# Nanobody mutations against a Funneliformis lipid transfer protein

The target was the phosphatidylglycerol/phosphatidylinositol transfer protein from Funneliformis.

Target sequence: MVNAVPHKRTTSFGACPPPEGSHTQIPVLQVSLSTDPPVAGQKDAFTVSGKFTKDVTDQTKLVIAFVDIIGKKPIQDPTTVPACTGSGCPIKAGDQYTQTVEVQAPENLPVTYALVVGVGNSIPDPLGCAFAIV

Starting nanobody, numbered sequentially: EVQLVESGGGLVQPGRSLTLSCAASGFTVSTNTMGWYRQAPGKQRELVALILPRGPSYADSVKGRFTISRDNAKNSIYLQMNSLRPEDTALYYCAKEKDSPTAIYRGEAEYWGQGTQVTVSS

Predicted structure:
């Protein structure tokens, strides 16, 4: 029998909305969660992966944000960490990038919200982005 | 053919309650994202409440006062509006959202009802 029992919905990540003034599509990250969906006030491990056209360096940041869908504002300050560190940097363009980061979900998390995951730096274009509504 | 028919609007005094209804046909509400929007005279239409299959979300201005719900047997959604204020006066629309997270985020609904008027005044 190949029919699955009803199971929890998994968060479906896809393309981020393009930045204002840009029509360039941001490469889509793959994202998985240790607890899916996240639970308010609890830590959740985000595993973020992809291949990029630029190197990931110790100046590259990984950003994870919980966003209010209706107000379109972060529910809490985004989590920002280095995208790689130490001997794990650099990760060369074309090579597989994978990082897991623990993020504490907001305590005031609404039942449905948006998740934004970005990899990039202070330059105008990010290396990758993922967007989901939970 | 998709249709959304709102009802339940009216004139009420501040502090009172109303329940808006939206009967849907041509699709199943239980598997679609639905929203309530409102538009006051001279203002842009704003999203008030959103209900996804997983659950609801609300604008800050109505949290704790308004509740969106659905009745799958009647293929309908509702907006329970408690503690109404004069600033809640608006034409209220039921909407079917597109099946796209980015379209939902941008407020680009696929189908709209004709609206039901809510007026809150002494």
């Amino acid at each position: 029998m190949v029919n699955a029992v009803p199971h929890k919905r998994t968060t479906s990540f896809g393309a981020c909305p393009p930045p204002e003034g840009s029509h360039t599509q941001i490469p889509v990250l793959q994202v998985s969660l240790s607890t899916d969906p996240p639970v308010a006030g609890q830590k959740d491990a985000f595993t973020v992966s992809g291949k990029f056209t630029k190197d990931v360096t110790d100046q590259t940041k990984l950003v994870i944000a919980f966003v209010d869908i209706i107000g379109k504002k972060p529910i809490q300050d985004p989590t920002t960490v280095p995208a790689c560190t130490g001997s794990g940097c650099p990760i060369k363009a074309g090579d597989q990038y994978t990082q897991t980061v623990e993020v504490q979900a907001p305590e005031n998390l609404p039942v449905t919200y948006a998740l934004v995951v970005g990899v990039g730096n202070s330059i105008p274009d990010p290396l990758g982005c993922a967007f989901a509504i939970v | 053919e998709v249709q959304l028919v709102e009802s339940g609007g009216g004139l009420v005094q501040p502090g009172r309650s109303l329940t808006l209804s939206c009967a849907a046909s041509g699709f199943t509400v239980s598997t679609n994202t639905m929203g309530w929007y409102r538009q006051a005279p001279g203002k842009q239409r704003e999203l008030v409440a959103l209900i996804l299959p997983r659950g609801p979300s609300y604008a800050d201005s109505v949290k704790g006062r308004f509740t969106i719900s659905r009745d799958n047997a009647k293929n309908s959604i509702y907006l329970q509006m408690n503690s109404l204020r004069p600033e809640d006066t608006a034409l209220y629309y039921c909407a079917k959202e597109k099946d796209s997270p980015t379209a939902i985020y941008r407020g680009e609904a696929e189908y709209w009802g004709q609206g039901t008027q809510v007026t809150v005044s002494s």

All structures and binding effects described here were predicted by computation, not measured.

## Proline 53 to leucine

The starting nanobody served as the first template, and its CDR2 proline 53, which had no steady target contact, was mutated to leucine. The variant scored far below the template and could not be placed reliably on the target. Proline's rigid ring may have maintained the loop's shape.

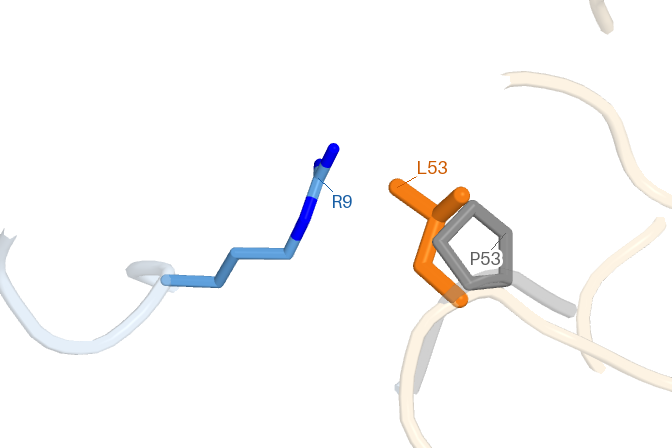
Proline 53 to leucine, overlaid on the template pose near target Arg9, with the old side chain gray, the new one orange and target residues blue. Each close-up shows one of several predicted models, with close polar atoms joined by dashes; the text counts only contacts that most of the models share.

## Leucine 52 to aspartate

Leucine 52 in CDR2, which rested against target Thr112, became aspartate. This was predicted to weaken binding. No dependable pose emerged, possibly because a charged group is costly to bury where a hydrophobic one had fitted.

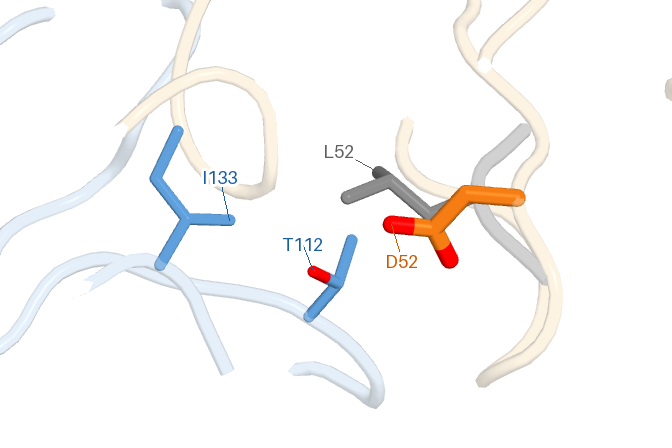
Leucine 52 to aspartate on the template pose, beside target Thr112 and Ile133.

## Leucine 52 to threonine and arginine 106 to glycine

Leucine 52, next to target Thr112, became threonine, while CDR3 arginine 106, which grazed target Pro17, Pro18 and Lys72, became glycine. The pair came out far behind in the prediction, with no settled binding position. Lost hydrophobic bulk or a more flexible CDR3 could have been responsible.

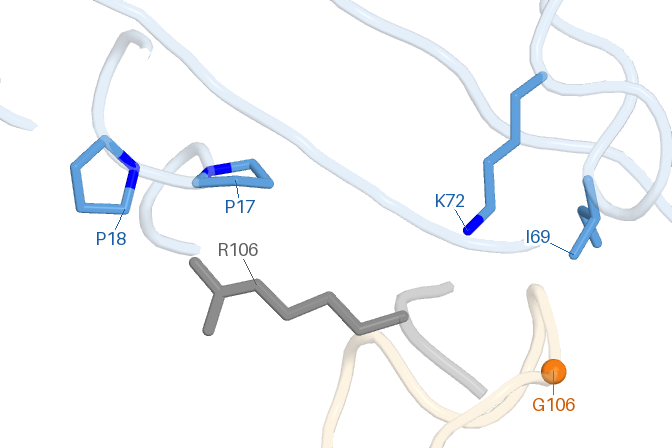
Arginine 106 to glycine on the template pose, with target Pro17, Pro18, Ile69 and Lys72.

## Threonine 102 to valine

Threonine 102 in CDR3, lying against target Pro17 and Phe131, was changed to valine. The variant scored about level with the template and was not kept. Val102 touched Pro17 but not Phe131; binder Leu50 gained target Ile69, and binder Tyr105 lost target Val67. Since the two side chains are similar in shape, the threonine hydroxyl appeared dispensable.

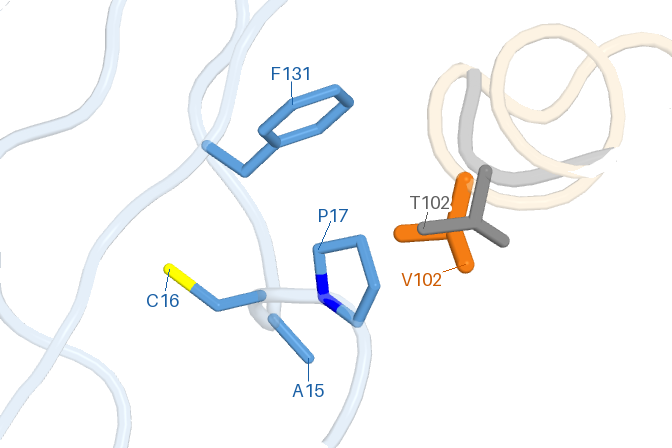
Threonine 102 to valine, with target Ala15, Cys16, Pro17 and Phe131.

## Threonine 31 to isoleucine and tyrosine 58 to histidine

CDR1 threonine 31, without a steady target contact, became isoleucine, and CDR2 tyrosine 58, which brushed target Ile70, became histidine. This variant scored above the template and replaced it.

Ile31 still made no steady contact, and His58 only brushed Ile70. However, binder Leu50 and Ser57 now settled against target Ile70, and binder Tyr105 reached target Ala114. The benefit may have been indirect, through closer seating of the loops, and this comparison could not assign it to either mutation.

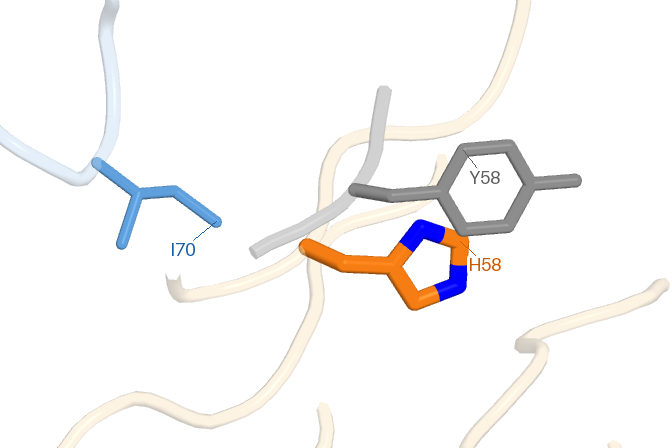
Tyrosine 58 to histidine, beside target Ile70.

## Leucine 52 to tyrosine and serine 57 to lysine

Leucine 52, now in light contact with target Ile69, Thr112 and Ile133, became tyrosine. Serine 57 in CDR2, set against target Ile69 and Ile70, became lysine. Together they were predicted to weaken binding greatly, and the pose became uncertain. Both replacements were larger and may have crowded the site, with lysine also bringing charge to a nonpolar surface.

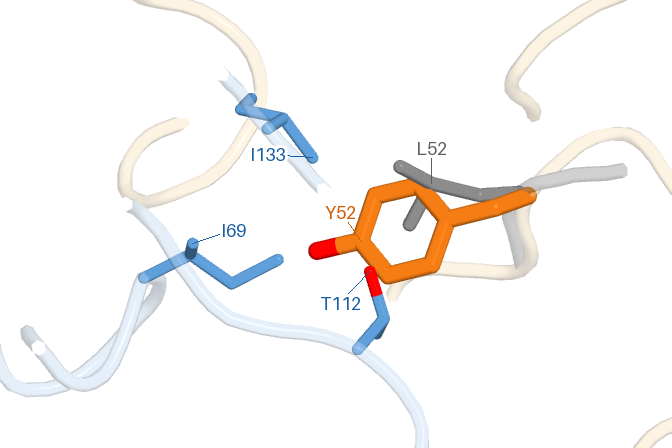
Leucine 52 to tyrosine on the template pose, with target Ile69, Thr112 and Ile133.

## Arginine 54 to leucine

Arginine 54 in CDR2, which skimmed target Arg9, Val111 and Val134, was mutated to leucine. The variant fell far behind in the prediction and lacked a reliable pose. Such light contacts did not readily explain the loss, although a long, polar side chain may have suited this position better.

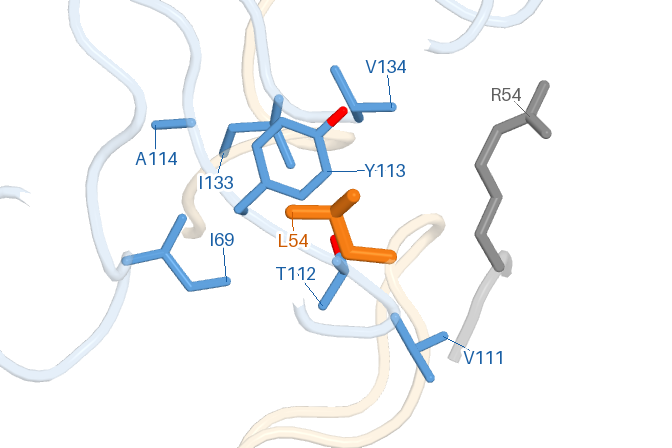
Arginine 54 to leucine on the template pose, with target residues including Val111, Thr112 and Val134.

## Threonine 102 to isoleucine

Threonine 102, which contacted target Pro17 in this template, became isoleucine. The result scored below the template. Ile102 kept Pro17 and added target Ala15, but binder Leu50 and Ser57 lost target Ile70, and binder Tyr105 lost target Val67. The extra bulk may have gained a local contact at the expense of the wider fit.

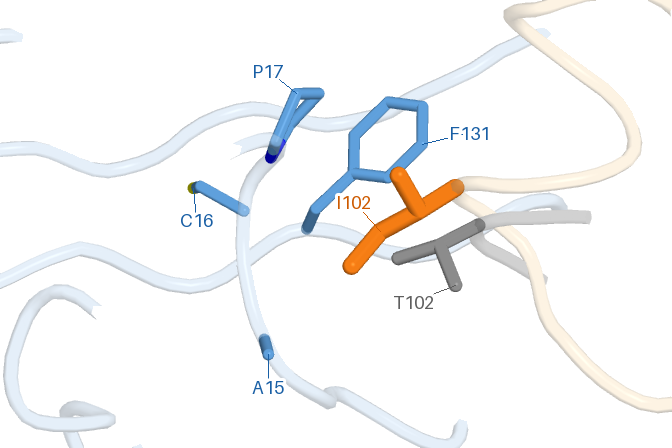
Threonine 102 to isoleucine, with target Ala15, Cys16, Pro17 and Phe131.

## Arginine 54 to lysine and tyrosine 105 to lysine

Lysine replaced both arginine 54, with its glancing contacts, and CDR3 tyrosine 105. The tyrosine had nestled among target Pro17, Val67, Ile69, Lys72, Ala114 and Phe131, making a backbone hydrogen bond to Lys72. The variant scored far below the template, and its placement was unresolved. Removing an aromatic ring from this mostly hydrophobic patch was a plausible cause, though the mutation at 54 could also have contributed.

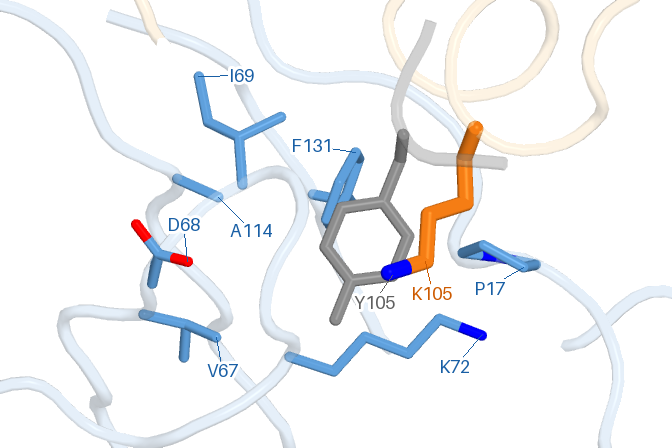
Tyrosine 105 to lysine, with target residues including Val67, Ile69, Lys72 and Phe131.

## Serine 57 to threonine

Serine 57, adjoining target Ile69 and Ile70, was changed to threonine. The mutation was predicted to strengthen binding and was carried forward. Thr57 kept Ile70 and met target Thr112 in place of Ile69. Its added methyl group probably improved the fit while leaving the side chain small and uncharged.

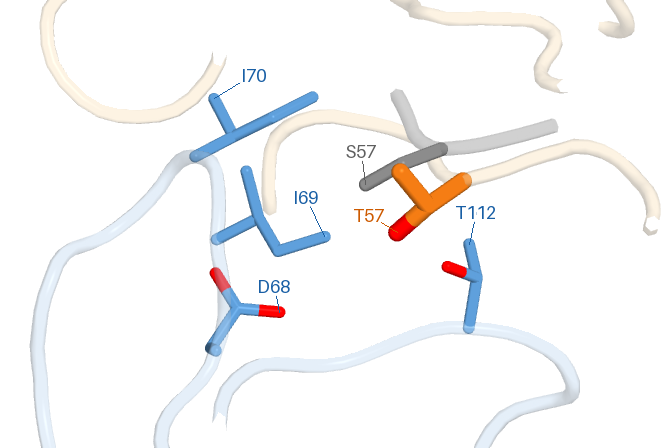
Serine 57 to threonine, with target Asp68, Ile69, Ile70 and Thr112.

## Histidine 58 to tyrosine

Histidine 58, in marginal contact with target Ile70, was returned to tyrosine. The reversion came out far behind in the prediction and gave no trustworthy pose. This suggested that histidine mattered in its own right, at least alongside binder Ile31 and Thr57, perhaps because its smaller ring let CDR2 sit closer.

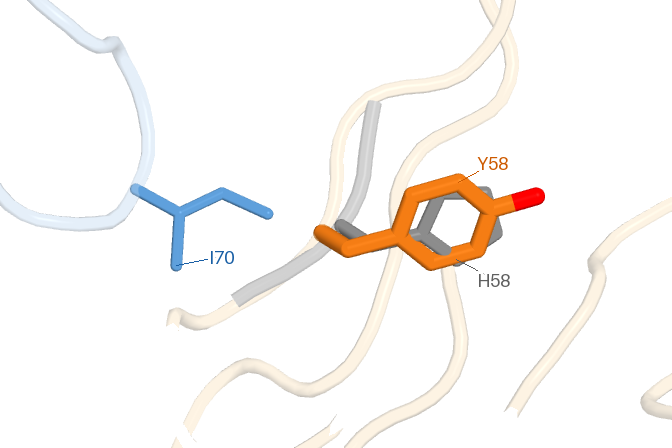
Histidine 58 to tyrosine on the template pose, beside target Ile70.

## Threonine 102 to isoleucine on the Thr57 template

Threonine 102, still against target Pro17, was again mutated to isoleucine. This time predicted binding was essentially unchanged, and the template stayed. Ile102 contacted Pro17 with no losses elsewhere, suggesting that tolerance of bulk here depended on the rest of the interface.

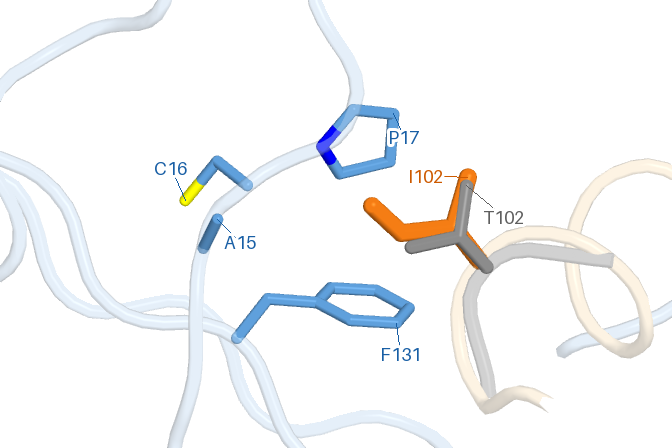
Threonine 102 to isoleucine, near target Ala15, Cys16, Pro17 and Phe131.

## Threonine 28 to alanine

CDR1 threonine 28, which had no persistent contact with the target, became alanine. The variant scored far below the template and had no well-defined pose. The contacts offered no explanation.

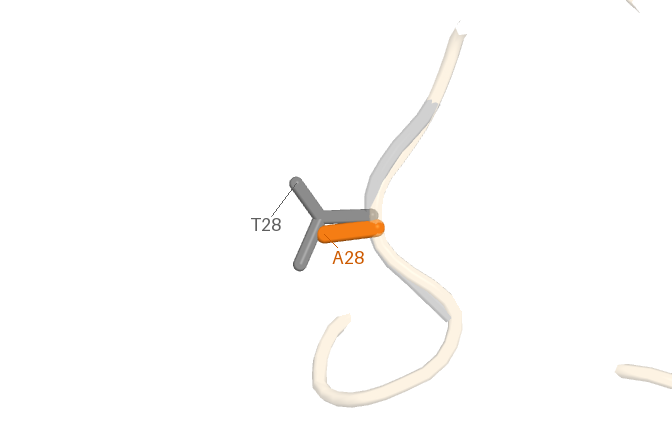
Threonine 28 to alanine on the template pose, with no target residue close enough to draw.

## Glutamate 97 to methionine

Glutamate 97, near the start of CDR3 and also without a persistent target contact, became methionine. The variant came out far ahead in the prediction and became the template. Met97 made no steady contact either, but binder Thr102 regained target Phe131. Exchanging a charge for a nonpolar side chain may have helped CDR3 settle, although the contacts alone did not explain so large a gain.

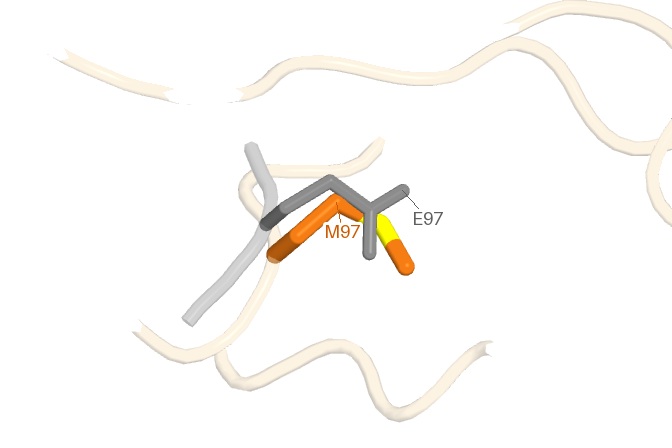
Glutamate 97 to methionine, with no target residue close enough to draw.

## Glycine 55 to tyrosine

Glycine 55 in CDR2, lightly touching target Val111 and Thr112, was mutated to tyrosine. A large weakening of binding was predicted. Tyr55 lay against Val111, but the nanobody shifted: its Leu50 lost target Ile70, and its Thr57 lost target Ile70 and Thr112. The ring may have displaced CDR2, or the loop may have needed glycine's backbone freedom.

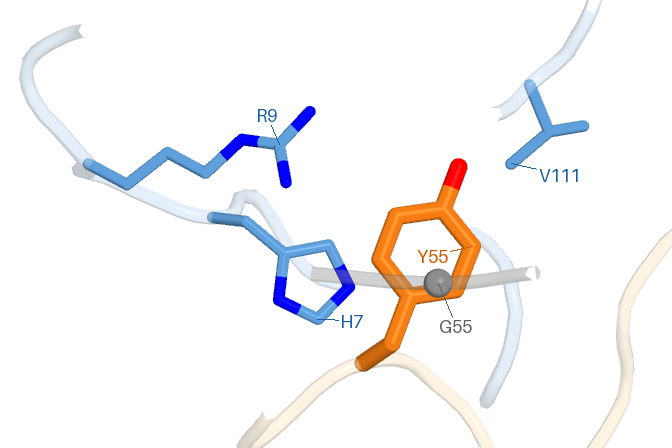
Glycine 55 to tyrosine, with the template overlaid on the new pose near target His7, Arg9 and Val111.

## The final design and the target's preferences

The best design carried threonine 31 to isoleucine, serine 57 to threonine, tyrosine 58 to histidine and glutamate 97 to methionine. It scored far above the starting nanobody, and its interface was predicted with confidence.

Final sequence: EVQLVESGGGLVQPGRSLTLSCAASGFTVSINTMGWYRQAPGKQRELVALILPRGPTHADSVKGRFTISRDNAKNSIYLQMNSLRPEDTALYYCAKMKDSPTAIYRGEAEYWGQGTQVTVSS

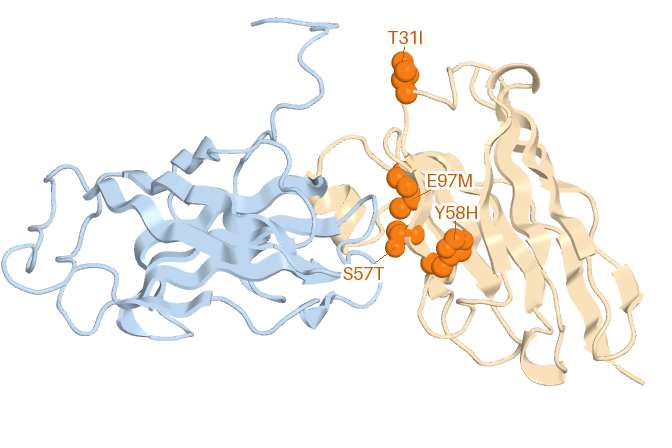
The final complex, with the target pale blue, the binder pale orange and side chains that differ from the start as orange spheres.

The predictions favored a binder that covered a largely hydrophobic surface. In CDR3, aromatic Tyr105 contacted target Val67, Ile69, Lys72, Ala114 and Phe131 and kept its backbone hydrogen bond to Lys72. Nonpolar Pro101 and Ile104 covered target Ile133, Pro101 also met Phe131, and compact Thr102 spanned target Pro17 and Phe131. Binder Leu47, Leu50 and Thr57 gathered around target Ile70. Binder Arg54 met target Val134, and framework Asp60, initially near the like charge of target Asp68, formed a salt bridge with target Lys73.

In CDR2, the predictions favored leucine at 52, proline at 53, arginine at 54, glycine at 55, a small branched residue at 57 and histidine at 58. They also preferred methionine at binder position 97 and threonine at 28, although neither steadily touched the target. They disfavored new charges or large side chains at 52, 55 and 57 in the variants tried, along with mutations that gained a local contact while loosening the fit around target Ile70.